The binder covered a surface of the target, a single-stranded DNA-binding protein from Spirochaetota, where an exposed β-strand ran beside a short helix. The strand offered backbone hydrogen bonds, while the helix presented a lysine and several side chains suited to nonpolar packing.

Target sequence: MATDFNSVTLIGRLTADPVSKYLPSGSAVVEFSIANNYYVSSKNTTEVNYFDVVAFGKIAETVSKYLTKGKQVAIMGTLRQERWQDKDTNAARSKVRIIMQSMQMLGTSGNAAAGMDTAYSPSASSGSVDLGSFEDDDEVPF

Starting minibinder, 76 residues: SEEEVEELIDRMAIRQLMRVLRRARARRITDYEIEFDEKDRALILFVGGGLQLAMPFSKEGLREARRLAEEFRRQQ

The two are predicted to dock like this:
Amino acid sequence: MATDFNSVTLIGRLTADPVSKYLPSGSAVVEFSIANNYYVSSKNTTEVNYFDVVAFGKIAETVSKYLTKGKQVAIMGTLRQERWQDKDTNAARSKVRIIMQSMQMLGTSGNAAAGMDTAYSPSASSGSVDLGSFEDDDEVPF
Amino acid sequence: SEEEVEELIDRMAIRQLMRVLRRARARRITDYEIEFDEKDRALILFVGGGLQLAMPFSKEGLREARRLAEEFRRQQ
Repeated sequence: MATDFNSVTLIGRLTADPVSKYLPSGSAVVEFSIANNYYVSSKNTTEVNYFDVVAFGKIAETVSKYLTKGKQVAIMGTLRQERWQDKDTNAARSKVRIIMQSMQMLGTSGNAAAGMDTAYSPSASSGSVDLGSFEDDDEVPF
Repeated sequence: SEEEVEELIDRMAIRQLMRVLRRARARRITDYEIEFDEKDRALILFVGGGLQLAMPFSKEGLREARRLAEEFRRQQ
């Protein structure tokens, strides 16, 4: 039986604290949603996608313990479509979730790793990372 | 193939692990902890007491990640 490739990588911020539970097997499950910003050029605005994310096992336990509302993360995982019938209407329903396989804490919203990245200065970002690290010619004068 | 995809995922995860570890060293952060979970085949990295990475690996990938992390620590 062939398995088709399925992969997603996103950056976003948690919209609320993760919600955790345990399967009958004892394995942890965590659920959360991320806000993923994208630019809409026709409106000259930033809009937001909201994606539902699920993780299992050790990673779920870790996420449940350390991630909170507003934390910025990069996640990688797979899309999974769930299907069921609405119990009131018997209509076919489906929902797509991201099954998270890995995450990296990013950013600045009070995360414990903030010192790591923020010490990587804008001069370095004007360098090179920082190609052309040159503070005396970096911007157009007024 | 699934095997090729799994190896690629392992390789990308190792690259990410090593990048984060090297960045921590460049900033002189020495209090990092790596948890290897053999049951769930996962690596959890804490830097400065905060969660930084959580990644799955194949069995072979986790073994290699452990080896590289140990070698990195010895190099100071």

Initially, the binder's third strand paired with target Met103 and Met105, its second strand lay against target Lys58, Ile59, Thr62 and Tyr66, and three of its acidic residues gathered around that lysine. All structures and binding changes described here were computed rather than measured. Each variant carried mutations in the binder and was compared with the reference, the best design up to that point.

## Variant 1

With Ile29Leu and Leu51Met, the variant was predicted to bind more weakly than the reference. Binder Ile29, in a loop, had touched target Met116, and Leu51, on the third strand, had rested against target Thr62, Tyr66 and Met103. The variant could not be placed reliably, so contacts could not explain the cost of these conservative changes.

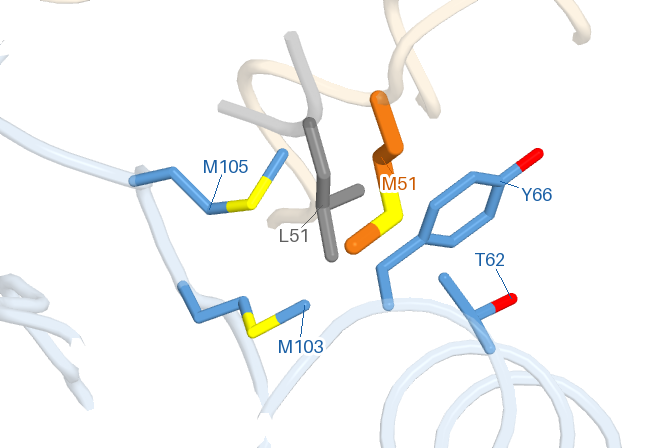
Leu51Met, with the old side chain in gray, the new one in orange, and target Thr62, Tyr66, Met103 and Met105 in blue. Here and below, any dashes link polar atoms that lie close in one sampled model; the discussion ignores those that don't recur across predictions.

## Variant 2

Under Glu2Lys and Ile9Arg, the predicted interface became much stronger, and both mutations were carried forward. In the first helix, position 2 gave up its hydrogen bond to target Thr3, while position 9 had no consistent partner before or after. The binder shifted, and its Gln52 lost a hydrogen bond to target Met105. These contacts did not account for the gain.

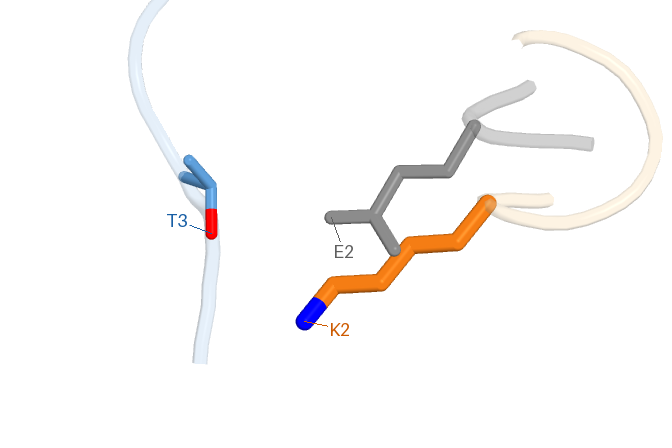
Glu2Lys beside target Thr3.

## Variant 3

Asp40Gly with Ala54Tyr was predicted to reduce affinity sharply. The binder's loop residue Asp40 had lain against target Gly57 and Lys58, hydrogen-bonding to the lysine's backbone, and third-strand Ala54 had fitted against target Ile59 and Met103. No dependable arrangement emerged for the variant. Losing the loop's anchor, crowding the alanine's site, or both may have been responsible.

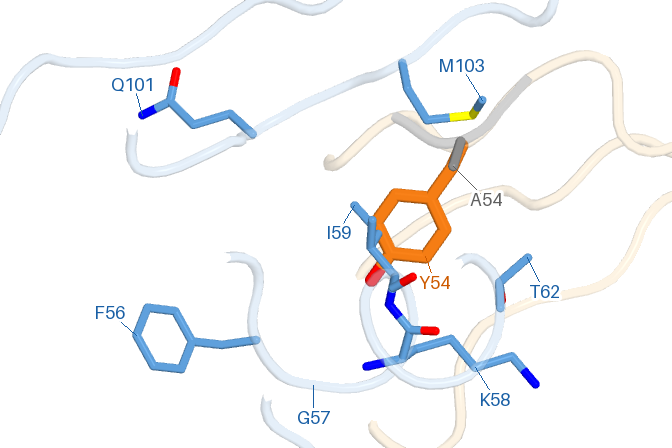
Ala54Tyr, overlaid on the earlier pose, near target Lys58, Ile59, Thr62 and Met103.

## Variant 4

The binder bearing Arg19Ile and Arg23Phe fell far below the reference in predicted binding. In its first helix, Arg19 had grazed target Gln104, and Arg23 had formed a salt bridge with target Asp137. Hydrophobic replacements could not preserve that charge pairing, a possible reason for the loss, although the variant's position on the target was uncertain.

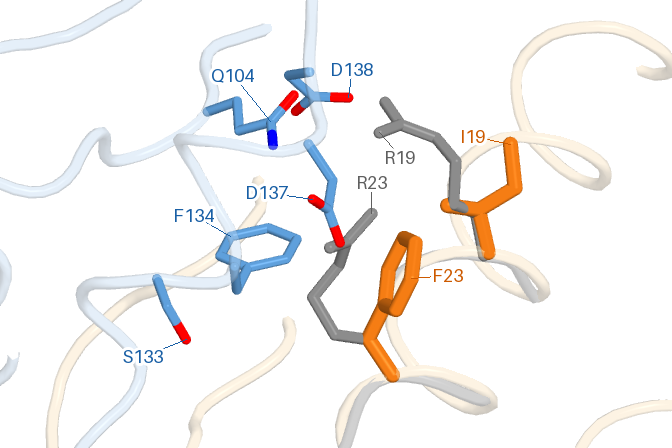
Arg19Ile and Arg23Phe, overlaid on the earlier pose, with target Gln104, Phe134, Asp137 and Asp138.

## Variant 5

With Leu51Pro and Pro56Glu, the modelled complex was likely tighter, and this variant became the reference. On the third strand, Pro51 kept leucine's contacts with target Thr62, Tyr66 and Met105 but lost target Met103. Binder Glu56 made a backbone hydrogen bond with target Gln101, where proline had only packed. Proline lacks an amide hydrogen, so replacing it plausibly extended the strand pairing.

The binder also moved, bringing its Val5 and Leu8 onto target Phe5 while giving up some packing against target Ile59 and Met103. Neither mutation could be credited alone.

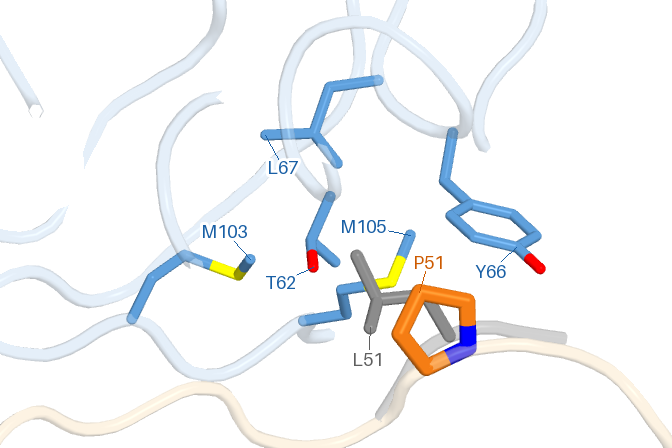
Leu51Pro among target Thr62, Tyr66, Leu67, Met103 and Met105.

## Variant 6

The Lys2Gln and Arg9Ser variant was predicted to bind about as well as the reference, which was retained. Both binder residues at position 2 only brushed target Thr3. Binder Ser9 kept faint contacts with target Phe5 and Gln101 but no longer reached target Asn6 or Thr78. Neither positive charge appeared essential.

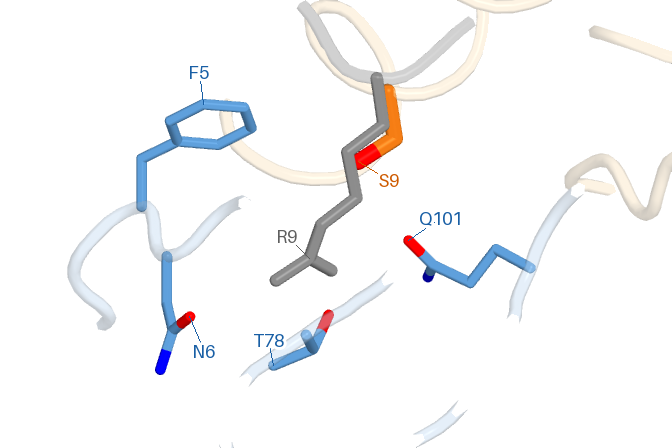
Arg9Ser near target Phe5, Asn6, Thr78 and Gln101.

## Variant 7

Under Ile44Thr and Ala54Tyr, the computed interface became much weaker. On the binder's second strand, Ile44 had packed against target Lys58 and Thr62, whereas the smaller, more polar threonine found no lasting contact. Binder Tyr54 kept the backbone bond to target Met103 and touched target Lys58 as well as Ile59. The binder shifted, however, and its Asp40 lost the hydrogen bond to target Lys58, suggesting that the new side chains fitted the helix poorly.

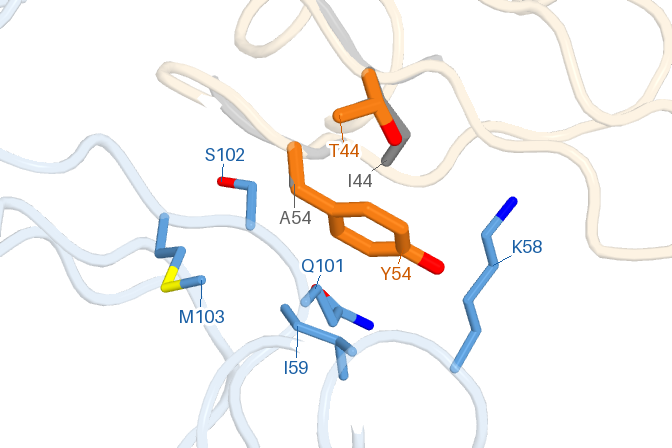
Ile44Thr and Ala54Tyr near target Lys58, Ile59 and Met103, with the old binder overlaid on the new pose.

## Variant 8

Arg9Met with Gln52His was predicted to be roughly neutral for affinity, and neither was kept. Binder Met9 settled against target Phe5 and Gln101, which arginine had only skimmed. On the third strand, His52 preserved glutamine's bonds to target Met105 and added one to target Gln104. The extra contacts brought no evident benefit.

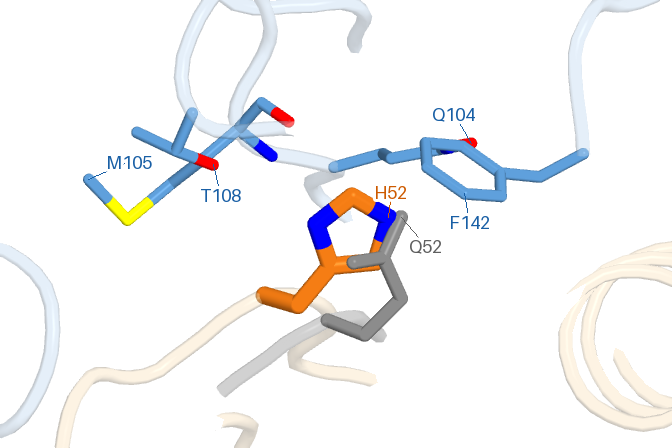
Gln52His with target Gln104, Met105, Thr108 and Phe142.

## Variant 9

The binder bearing Lys2Glu and Ala13Leu outperformed the reference in predicted binding and replaced it. Position 2 regained its original glutamate, still only grazing target Thr3. Further along the helix, Leu13 lightly touched target Met76, Gln101 and Ser102, where alanine had lacked a stable partner, and binder Arg9 gained a hydrogen bond to target Gln101. Leucine may have filled spare space, but its effect was not isolated.

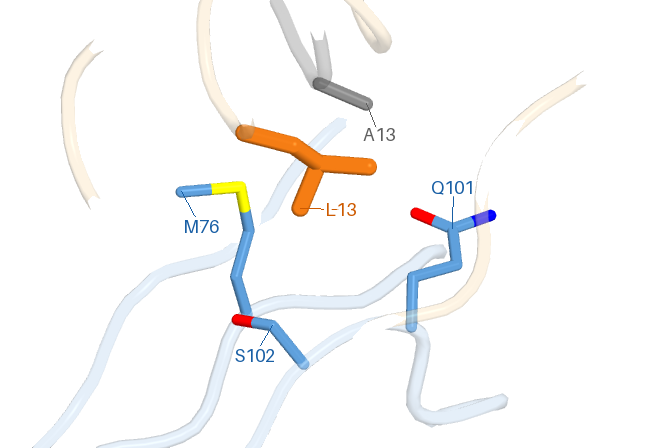
Ala13Leu facing target Met76, Gln101 and Ser102.

## Variant 10

With Arg28Lys and Ala42Leu, the modelled complex was likely looser. Binder loop position 28 had no regular target contact in either form. On the second strand, Leu42 added target Ile59 to alanine's contact with target Lys58, but binder Glu35 lost its salt bridge to that lysine, and binder Asp37 and Asp40 lost packing contacts. The added bulk may have disturbed this acidic cluster.

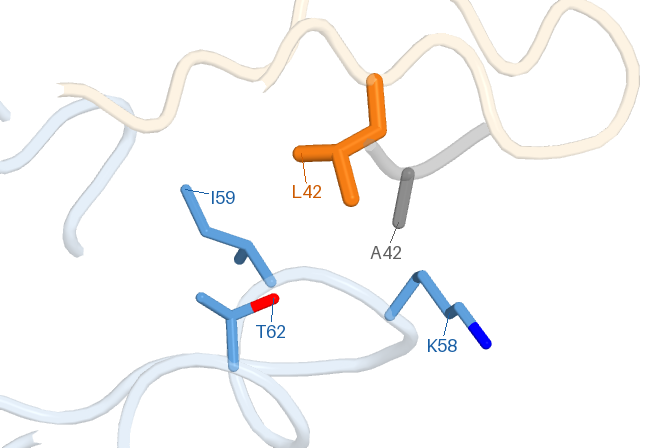
Ala42Leu beside target Lys58, Ile59 and Thr62.

## Variant 11

The Glu35Asp and Asp40Gly variant was predicted to bind far more weakly. On the binder's first strand, Asp35 kept the negative charge but, being one methylene shorter, scarcely reached target Lys58 and formed no salt bridge. Binder Gly40 lost aspartate's packing against target Gly57 and Lys58, along with its hydrogen bond. Both mutations removed contacts with the same lysine, which probably explained the large decline.

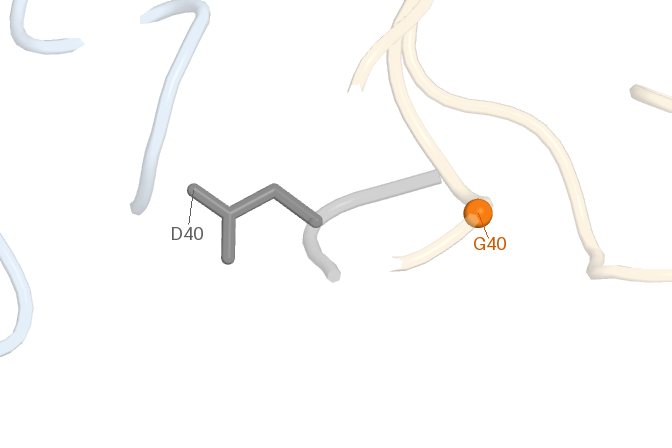
Asp40Gly, with the old binder overlaid on the new pose and no target residue near enough to draw.

## Variant 12

Under Arg9Lys and Met55Gln, the predicted interface became neither clearly stronger nor weaker, so the reference stood. Binder Lys9 kept a hydrogen bond to target Thr78 and exchanged contacts with target Gln101 for Phe5 and Asn6. On the third strand, Gln55 lay against target Ser102 as methionine had. Both positions seemed to accept another long, flexible side chain.

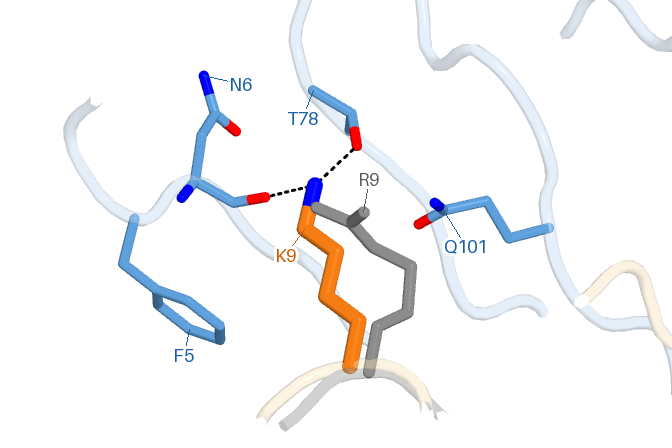
Arg9Lys among target Phe5, Asn6, Thr78 and Gln101.

## Variant 13

Ala54Gly with Glu56Ile was predicted to reduce affinity. Both third-strand positions kept their backbone bonds, to target Met103 and Gln101 respectively. Glycine lost alanine's contact with target Ile59, which binder Ile56 now touched instead. The missing methyl group and glycine's flexibility may have been costly, although removing the glutamate could also have mattered.

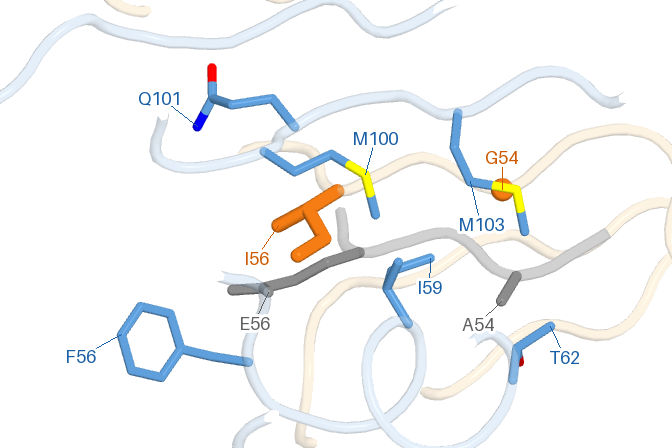
Ala54Gly and Glu56Ile with target Ile59, Thr62, Gln101 and Met103.

## Variant 14

The binder bearing Leu13Met and Pro51Arg greatly underperformed the reference in predicted binding. Its Met13 made fuller contact with target Met76 and Ser102 than leucine had. Its Arg51, however, lost proline's packing against target Thr62, Tyr66 and Met105, and merely brushed target Met105 and Phe134. A long, charged side chain probably suited this largely nonpolar patch poorly, even though binder Gln52 took over some of the packing.

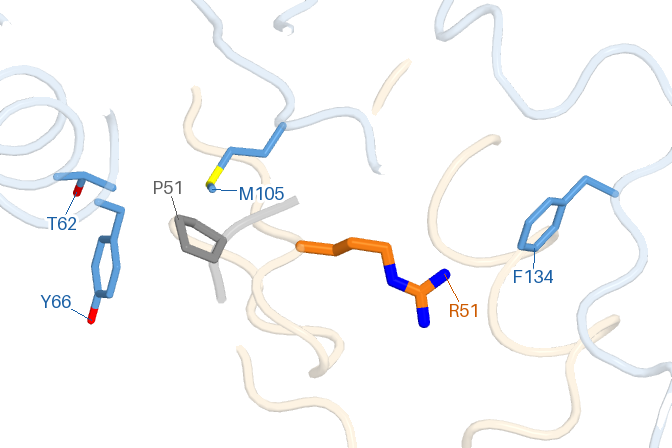
Pro51Arg near target Thr62, Tyr66, Met105 and Phe134.

## Variant 15

With Ala54Phe and Met55Leu, the modelled complex was likely much looser. Binder Phe54 kept its backbone bond and extended alanine's packing from target Ile59 to Thr62, Met103 and Met105. Binder Leu55 traded methionine's contact with target Ser102 for glancing ones. The contacts alone did not explain so large a loss, but the earlier tyrosine variants also hinted that position 54 had little room for a ring.

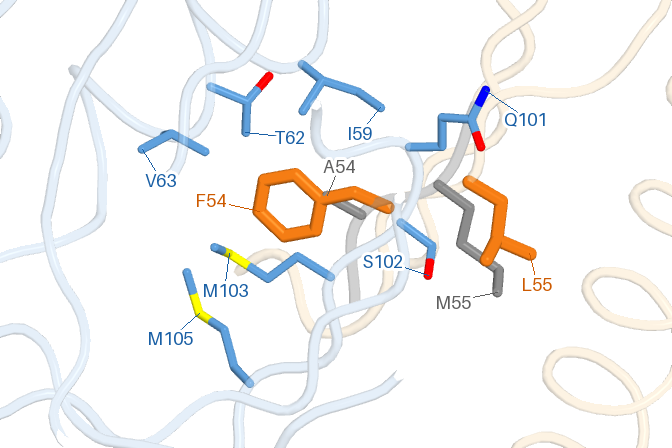
Ala54Phe and Met55Leu with target Ile59, Thr62, Ser102, Met103 and Met105.

## Variant 16

The Leu53Phe and Glu56Lys variant was expected to bind far more weakly. On the third strand, Phe53 retained target Gln104 and added target Leu131, while Lys56 kept the backbone bond to target Gln101. Yet the binder moved: its Gln16 lost hydrogen bonds to target Ser102 and Gln104, and its Phe46 left target Tyr66. Either the larger ring or the charge reversal could have displaced it.

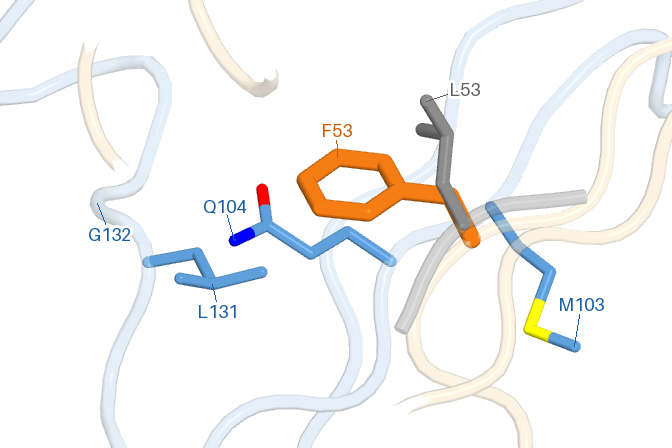
Leu53Phe near target Met103, Gln104 and Leu131, with the old binder overlaid on the new pose.

## Variant 17

Under Met12Leu and Gln16Arg, the computed interface became weaker. In the first helix, Leu12 stayed against target Phe5 but exchanged target Met76 for Phe142. Binder Arg16 made only marginal contacts, where glutamine had hydrogen-bonded to target Ser102 and Gln104. The shorter, neutral amide probably matched those polar partners better.

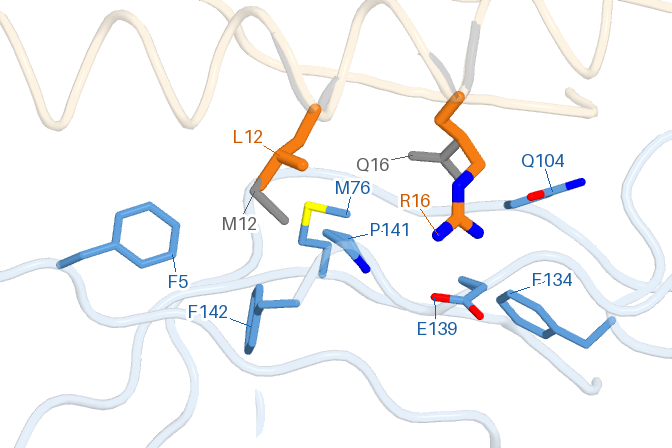
Met12Leu and Gln16Arg near target Phe5, Met76, Gln104 and Phe142, with the old binder overlaid on the new pose.

## Variant 18

Val5Pro with Arg19His was predicted to lower affinity. Binder Pro5 kept valine's contact with target Phe5 but lost target Thr3, and binder His19 lacked arginine's hydrogen bond to the backbone of target Phe142. The pose also changed. Proline may have distorted the first helix, and histidine may have lacked the necessary reach.

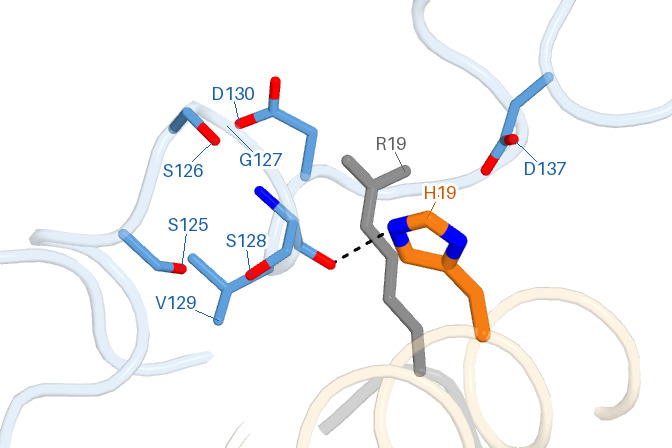
Arg19His with target Ser125 through Asp130, and Asp137.

## Variant 19

The binder bearing Leu8Met and Ala26Val performed like the reference in predicted binding and was not adopted. In its first helix, Met8 rested against target Phe5 as leucine had, and position 26 remained without a consistent partner. Either hydrophobic side chain apparently sufficed against the aromatic ring.

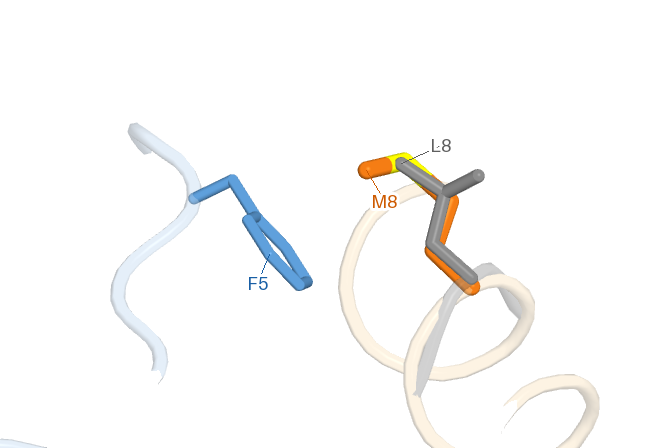
Leu8Met beside target Phe5.

## The resulting design

Variant 9 was the best design overall, with a confidently modelled interface and much better predicted binding than the start. Its net mutations were Ile9Arg, Ala13Leu, Leu51Pro and Pro56Glu.

Final sequence: SEEEVEELRDRMLIRQLMRVLRRARARRITDYEIEFDEKDRALILFVGGGPQLAMEFSKEGLREARRLAEEFRRQQ

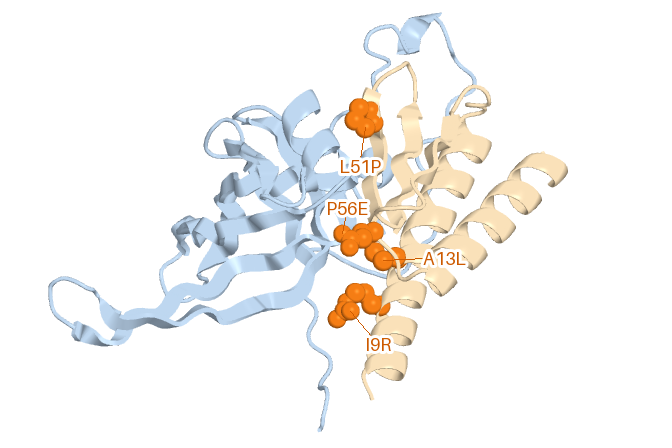
The final complex, with the target in pale blue, the binder in pale orange and side chains differing from the start as orange spheres.

Because mutations came in pairs, preferences at single positions remained inferences. The predictions favored a binder strand whose backbone at positions 52, 54 and 56 paired with target Met105, Met103 and Gln101. Along it, they favored compact, nonpolar proline at 51, alanine at 54, leucine at 53 and glutamate at 56. Against the target helix, they favored binder Glu35 and Asp40 around target Lys58, with a small residue at 42 and hydrophobic packing from Ile44 and the unvaried Phe46.

On the binder helix, the favored designs placed nonpolar residues at 5, 8 and 12 against target Phe5, leucine at 13, glutamine at 16 for target Ser102 and Gln104, and arginine at 19. Positions 2 and 9 tolerated several side chains. The predictions argued against aromatic rings or glycine at 54, arginine at 51 or 16, added bulk at 42, and shortening or removing the acidic side chains around target Lys58.